# Reshaping a minibinder interface, mutation by mutation

Our target is a bacterial phosphomevalonate dehydratase small subunit-like domain-containing protein.

The target sequence: MAETSWQARGVVRGVADGAALVSQTALSFLGDLDIRSGRVVGRSSDLCGECVAGRVLVLPASRGSAGAWRFLYQLKMHDTHPAALILREMPDPSVTQGAILAEVPVVVAPEGTFWTNMRGGDILRVDGSSGRIERCQR

The starting minibinder: METLKEFLERVLKTESFKELLRQYIEKGEPKLAYKMFKEQVEFIKEEQGKLSEKDVKELLKKYIKLAKKLEKE

Every structure we discuss, and every gain, loss or tie, is a computational estimate rather than a measurement.

## Helix 3 and its neighbors

We begin with three binder mutations: Y24F, F43Y and I44M. Y24, on helix 2, grazes target P93 and Q97. On helix 3, F43 lies against target W69, R70 and Q74, and I44 against Y73 and L101.

The modelled interface is essentially unchanged, so we keep the starting design. F24 rests on P93, Y43 adds Y73 and a hydrogen bond to Q74, and M44 keeps the isoleucine's partners. These conservative swaps seem to preserve the packing without improving it.

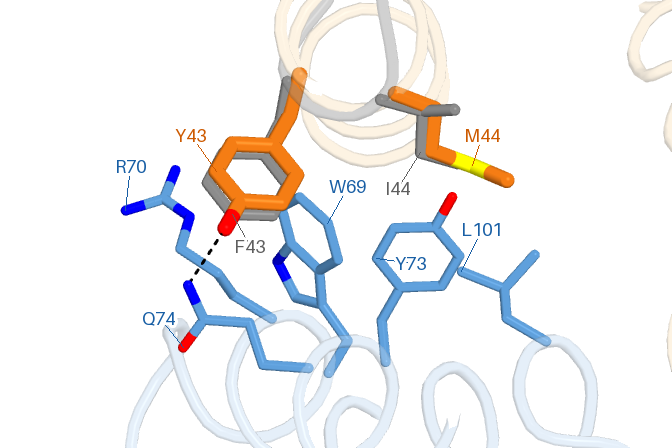
F43Y and I44M beside target W69, R70, Y73, Q74 and L101, with old side chains in gray, new ones in orange and target residues in blue. Throughout, dashed lines are the polar contacts of just the one model drawn; some don't hold up in repeat predictions, and the text doesn't count them.

Next comes M36R alone, replacing a helix 3 methionine that lies against target Q97. The modelled interface deteriorates sharply, and the binder cannot be placed with confidence. Perhaps a long, charged side chain is hard to accommodate among these particular neighbors, but we have no contacts to check.

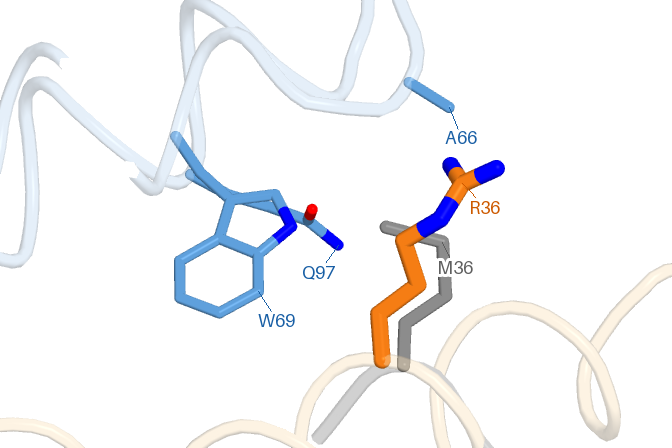
M36R, overlaid on the earlier design's pose, near target A66, W69 and Q97.

Step three combines L4Y, Q40M, F43S and E47H. Binder Q40 hydrogen-bonds to target Q97 and touches W69 and L101, while F43 covers W69, R70 and Q74. L4 only brushes target Y73, as E47 does Q74.

Again we see a large deterioration, with no reliable binding mode predicted. Methionine cannot reproduce the glutamine's hydrogen bond, and serine gives up an aromatic ring. Either could matter, but the four mutations cannot be separated.

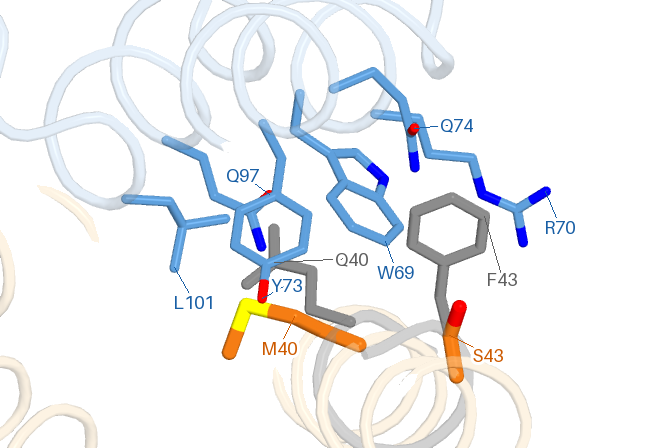
Q40M and F43S with target W69, R70, Y73, Q74, Q97 and L101.

## The flanks of the site

On binder helix 1, R10Q replaces an arginine that forms a salt bridge with target E103. The modelled interface deteriorates. Q10 finds no lasting partner, and binder E15 also loses touch with target R13. Glutamine is shorter and neutral, so the likely cost is the charge pairing that holds this edge.

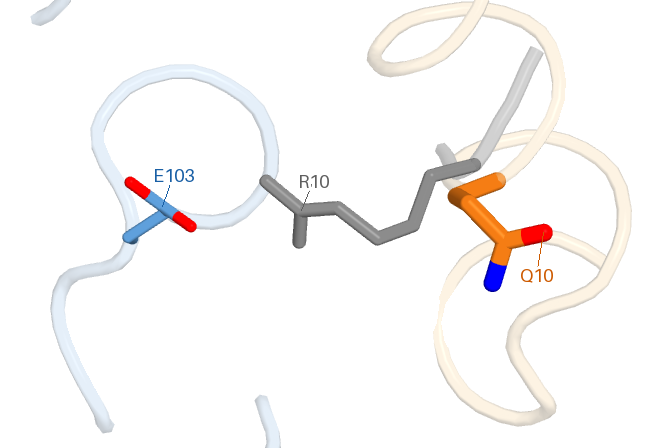
R10Q beside target E103.

Now take Q48R, on helix 3, where the glutamine hydrogen-bonds to target Y73. Here the modelled interface improves. Arginine keeps that bond and also lies against target M77, so its extra reach probably lets it cover more surface. We carry Q48R forward in the best design so far.

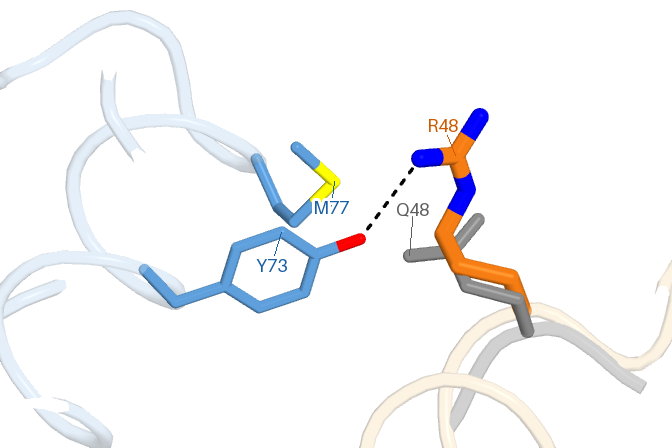
Q48R with target Y73 and M77.

## Around target W69 and R70

Step six makes E39D, Q40E and F43W. Binder E39 touches target W69 and forms a salt bridge with R70. Q40 contacts W69, Q97 and L101, and F43 now spans W69, R70, Y73 and Q74.

The modelled interface deteriorates badly, leaving the binder's placement uncertain. These mutations look mild, yet they shorten an acid, put a charge beside hydrophobic residues and enlarge a closely surrounded ring. Any of those might be responsible.

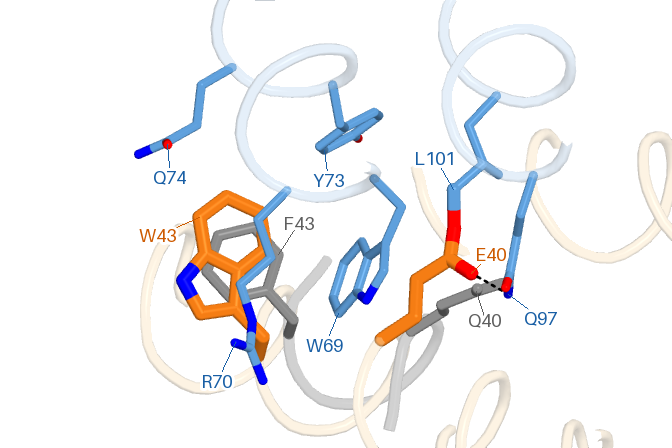
F43W and Q40E among target W69, R70, Y73, Q74, Q97 and L101.

We then try E15Q, E39F and E47H. Binder E15 rests on target R13, E39 engages W69 and R70, and E47 skims Q74. The result is a steep deterioration.

Q15 still meets R13, but F39 hardly reaches W69 and H47 has no stable contact. The R70 salt bridge is gone, with little packing in return. Removing three acids may also weaken the attraction to this arginine-bearing surface.

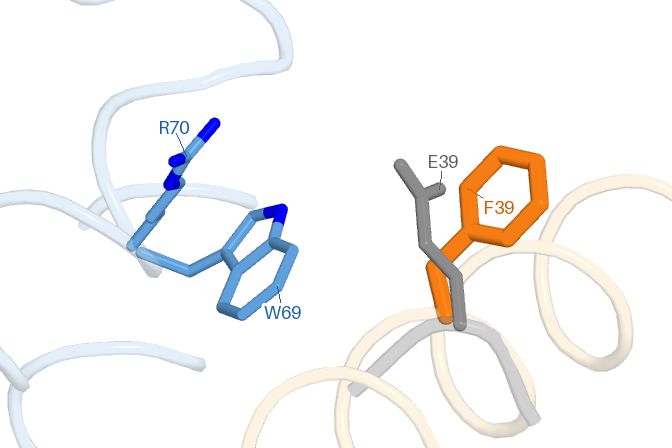
E39F near target W69 and R70.

## The target's R13 loop and the surrounding packing

S16I alters a small residue on binder helix 2. The serine hydrogen-bonds to the backbone of target R13 and sits against I100. With this single mutation, the modelled interface deteriorates severely, and no dependable pose emerges. Isoleucine has no hydroxyl to offer the backbone, and its branched bulk probably crowds a close approach.

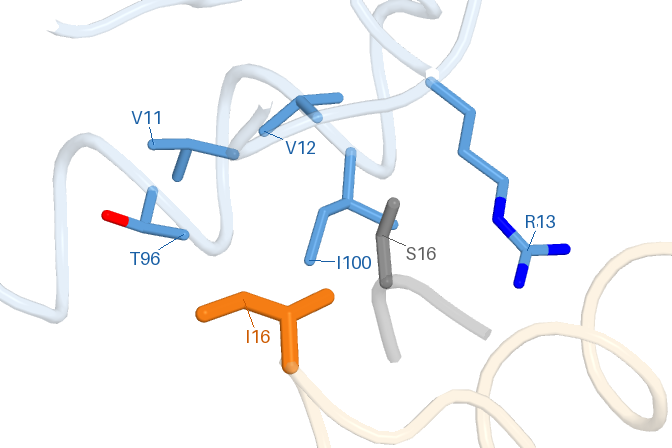
S16I with target V11, V12, R13, T96 and I100.

Step nine brings L8Y, E39F, F43I and E47Y. Binder L8 and E47 lightly touch target L101 and Q74, respectively. E39 pairs with R70 beside W69, and F43 covers that same target helix.

The modelled interface deteriorates heavily, and the binder has no trustworthy position. Three new rings may be poor compensation for losing the well-placed ring at 43 and the acid at 39.

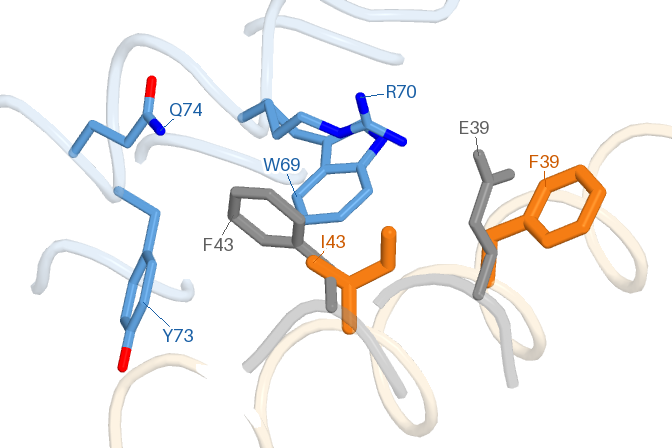
F43I and E39F facing target W69, R70, Y73 and Q74.

Now consider F7K, E15I and E47I. Binder F7, on helix 1, lies across target L101 and E103, while E15 meets R13 and E47 grazes Q74.

This too brings a large deterioration and an unresolved pose. Lysine could in principle pair with E103, but it is a poor substitute for a ring against leucine. The two lost acids may share the blame.

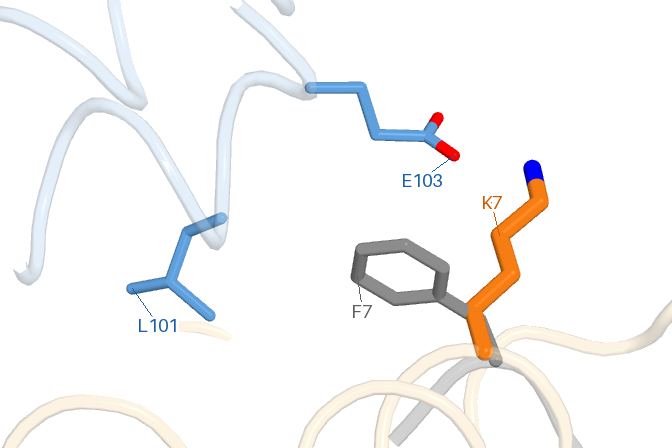
F7K, overlaid on the earlier design's pose, beside target L101 and E103.

In step eleven we have E15D, Y24F, F43S and I44V. Binder E15 touches target R13, and Y24 touches P93. F43 covers W69, R70, Y73 and Q74, with I44 against Y73 and L101.

The modelled interface deteriorates drastically, with no convincing placement. Every side chain here shrinks, and I suspect the lost packing at 43 and 44. F43S also appears in step three, though never alone.

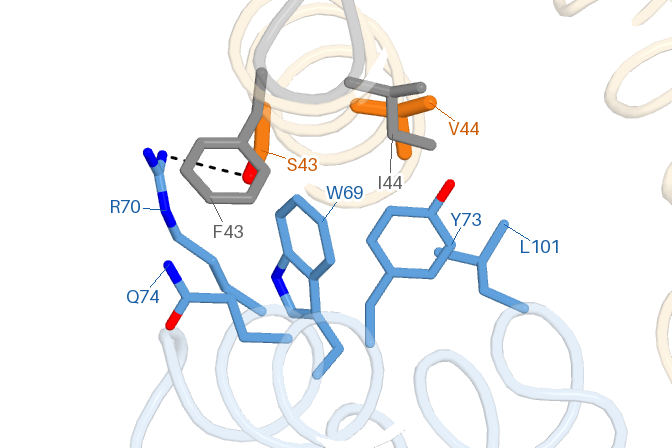
F43S and I44V with target W69, R70, Y73, Q74 and L101.

## The periphery and the Q97 contact

L4F enlarges a binder helix 1 residue that only just reaches target Y73. We get a major deterioration of the modelled interface. F4 still merely brushes Y73, while binder I44 loses L101 and R48 loses its hydrogen bond to Y73. The ring may nudge helix 3, although these contacts hardly account for so large an effect.

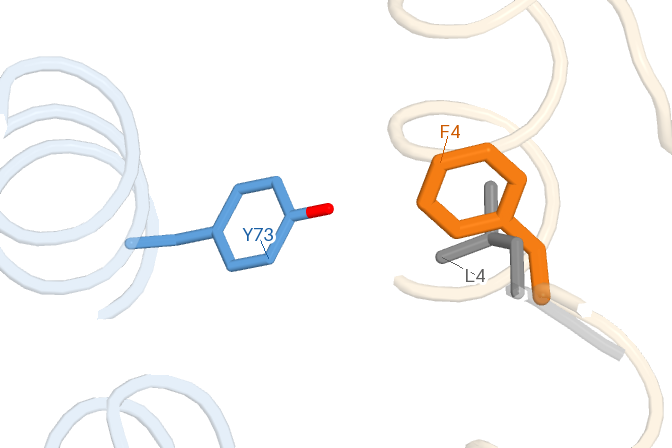
L4F near target Y73.

What about E42L, at a binder helix 3 position with no persistent target contact? The modelled interface improves, and E42L joins the best design so far. L42 stays clear of the target too, so contacts offer no explanation. Leucine favors helices and might stabilize the binder itself.

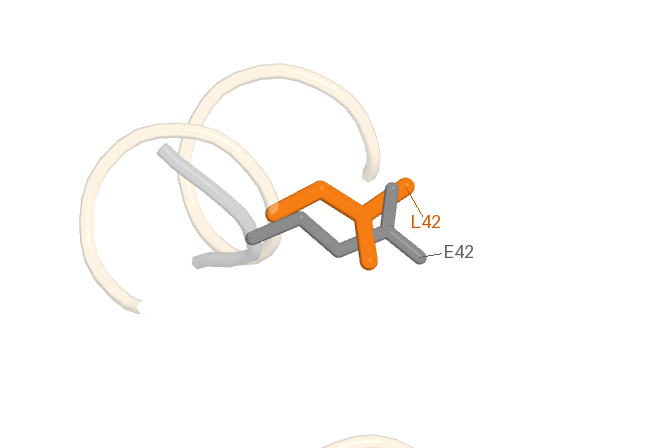
E42L, with no target residue close enough to draw.

Step fourteen groups L4D, M36R and Q40T. Binder L4 skims target Y73, and M36 by now has no regular partner. Q40 lies against W69, Q97 and L101, hydrogen-bonding to Q97.

Together they improve the modelled interface, and we keep all three. T40 preserves the hydrogen bond and the packing on W69 and L101. R36 lightly touches target A66 and Q97, and D4 makes no steady contact.

Remember that M36R alone fares very poorly in step two. The smaller threonine may make room for it, though the design has changed elsewhere too. Notice also that the I44–L101 contact and the R48–Y73 hydrogen bond disappear, just as with L4F, so neither seems indispensable.

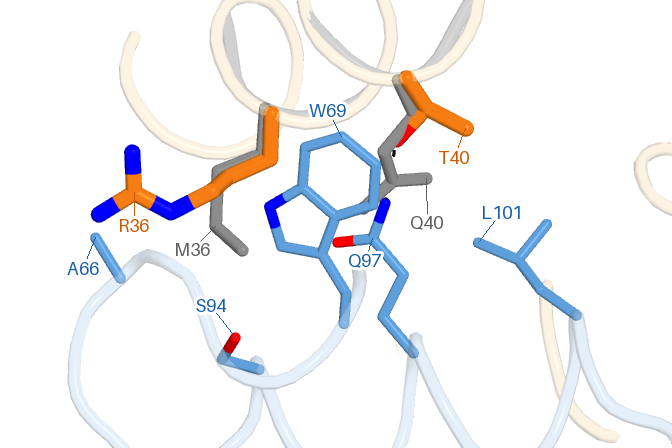
Q40T and M36R with target A66, W69, S94, Q97 and L101.

We move on to T14S, Y24F, L51M and E71K. Binder T14, in a loop, grazes target I100, and Y24 rests on P93. Neither L51, in another loop, nor E71, on helix 4, holds a target contact.

An improvement follows, and all four enter the best design so far. F24 stays on P93, where a plain ring suits the nonpolar proline, and the other three have no lasting target partners. The contacts do not explain the gain, and no single mutation can take credit.

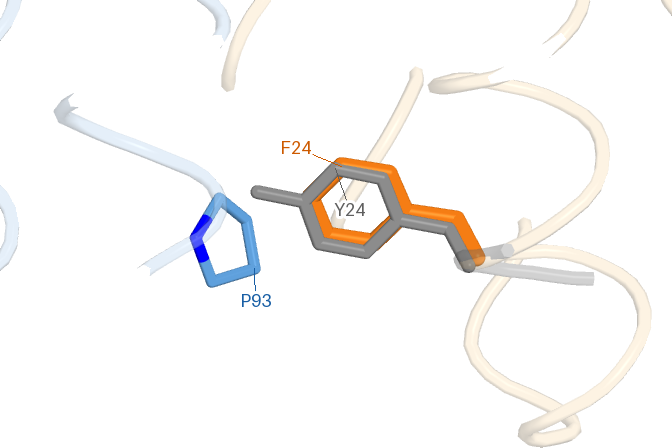
Y24F against target P93.

E47Q neutralizes the binder helix 3 glutamate that brushes target Q74. The modelled interface holds about level, so we retain E47. Q47 settles against target M77, and binder V11 picks up target I100. New contacts evidently need not mean a better design, and this charge appears dispensable.

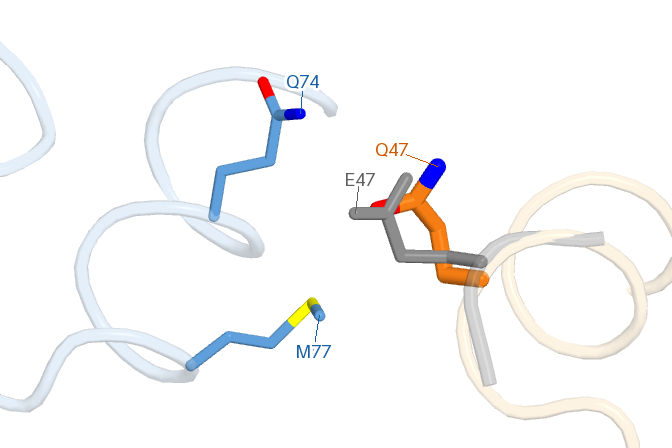
E47Q with target Q74 and M77.

## What this target asks of a binder

The best design overall comes from step fifteen and carries L4D, T14S, Y24F, M36R, Q40T, E42L, Q48R, L51M and E71K. Its modelled interface is confidently predicted and far better than the starting one.

Its sequence: METDKEFLERVLKSESFKELLRQFIEKGEPKLAYKRFKETVLFIKEERGKMSEKDVKELLKKYIKLAKKLKKE

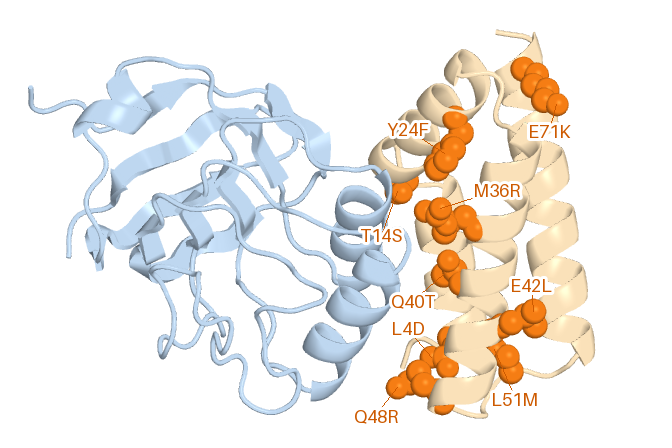
The whole final complex, with the target in pale blue, the binder in pale orange and side chains that differ from the start as orange spheres.

The predictions favor an aromatic ring at binder position 43, phenylalanine or possibly tyrosine, across target W69, R70, Y73 and Q74. Hydrophobic side chains surround it and extend the interface: binder I44 on Y73, F7 on L101, L20 on P93, T96 and Q97, and F24 on P93. Some of these assignments rest on contacts rather than isolated mutations.

They also favor specific polar partners: a small serine at binder 16 for the target R13 backbone, arginine at 10 for E103, a neutral hydrogen-bonding residue at 40 for Q97, and a long arginine at 48 reaching M77. Binder R36, which ends up against W69 and Q97, is supported only in a design that also has D4 and T40.

The clearest things to avoid are bulk at binder 16, an aromatic ring at 4 and loss of the charge at 10. Combinations that shrink F43 or replace F7, E15 or E39 also fare poorly in the models, so those residues are safest left in place.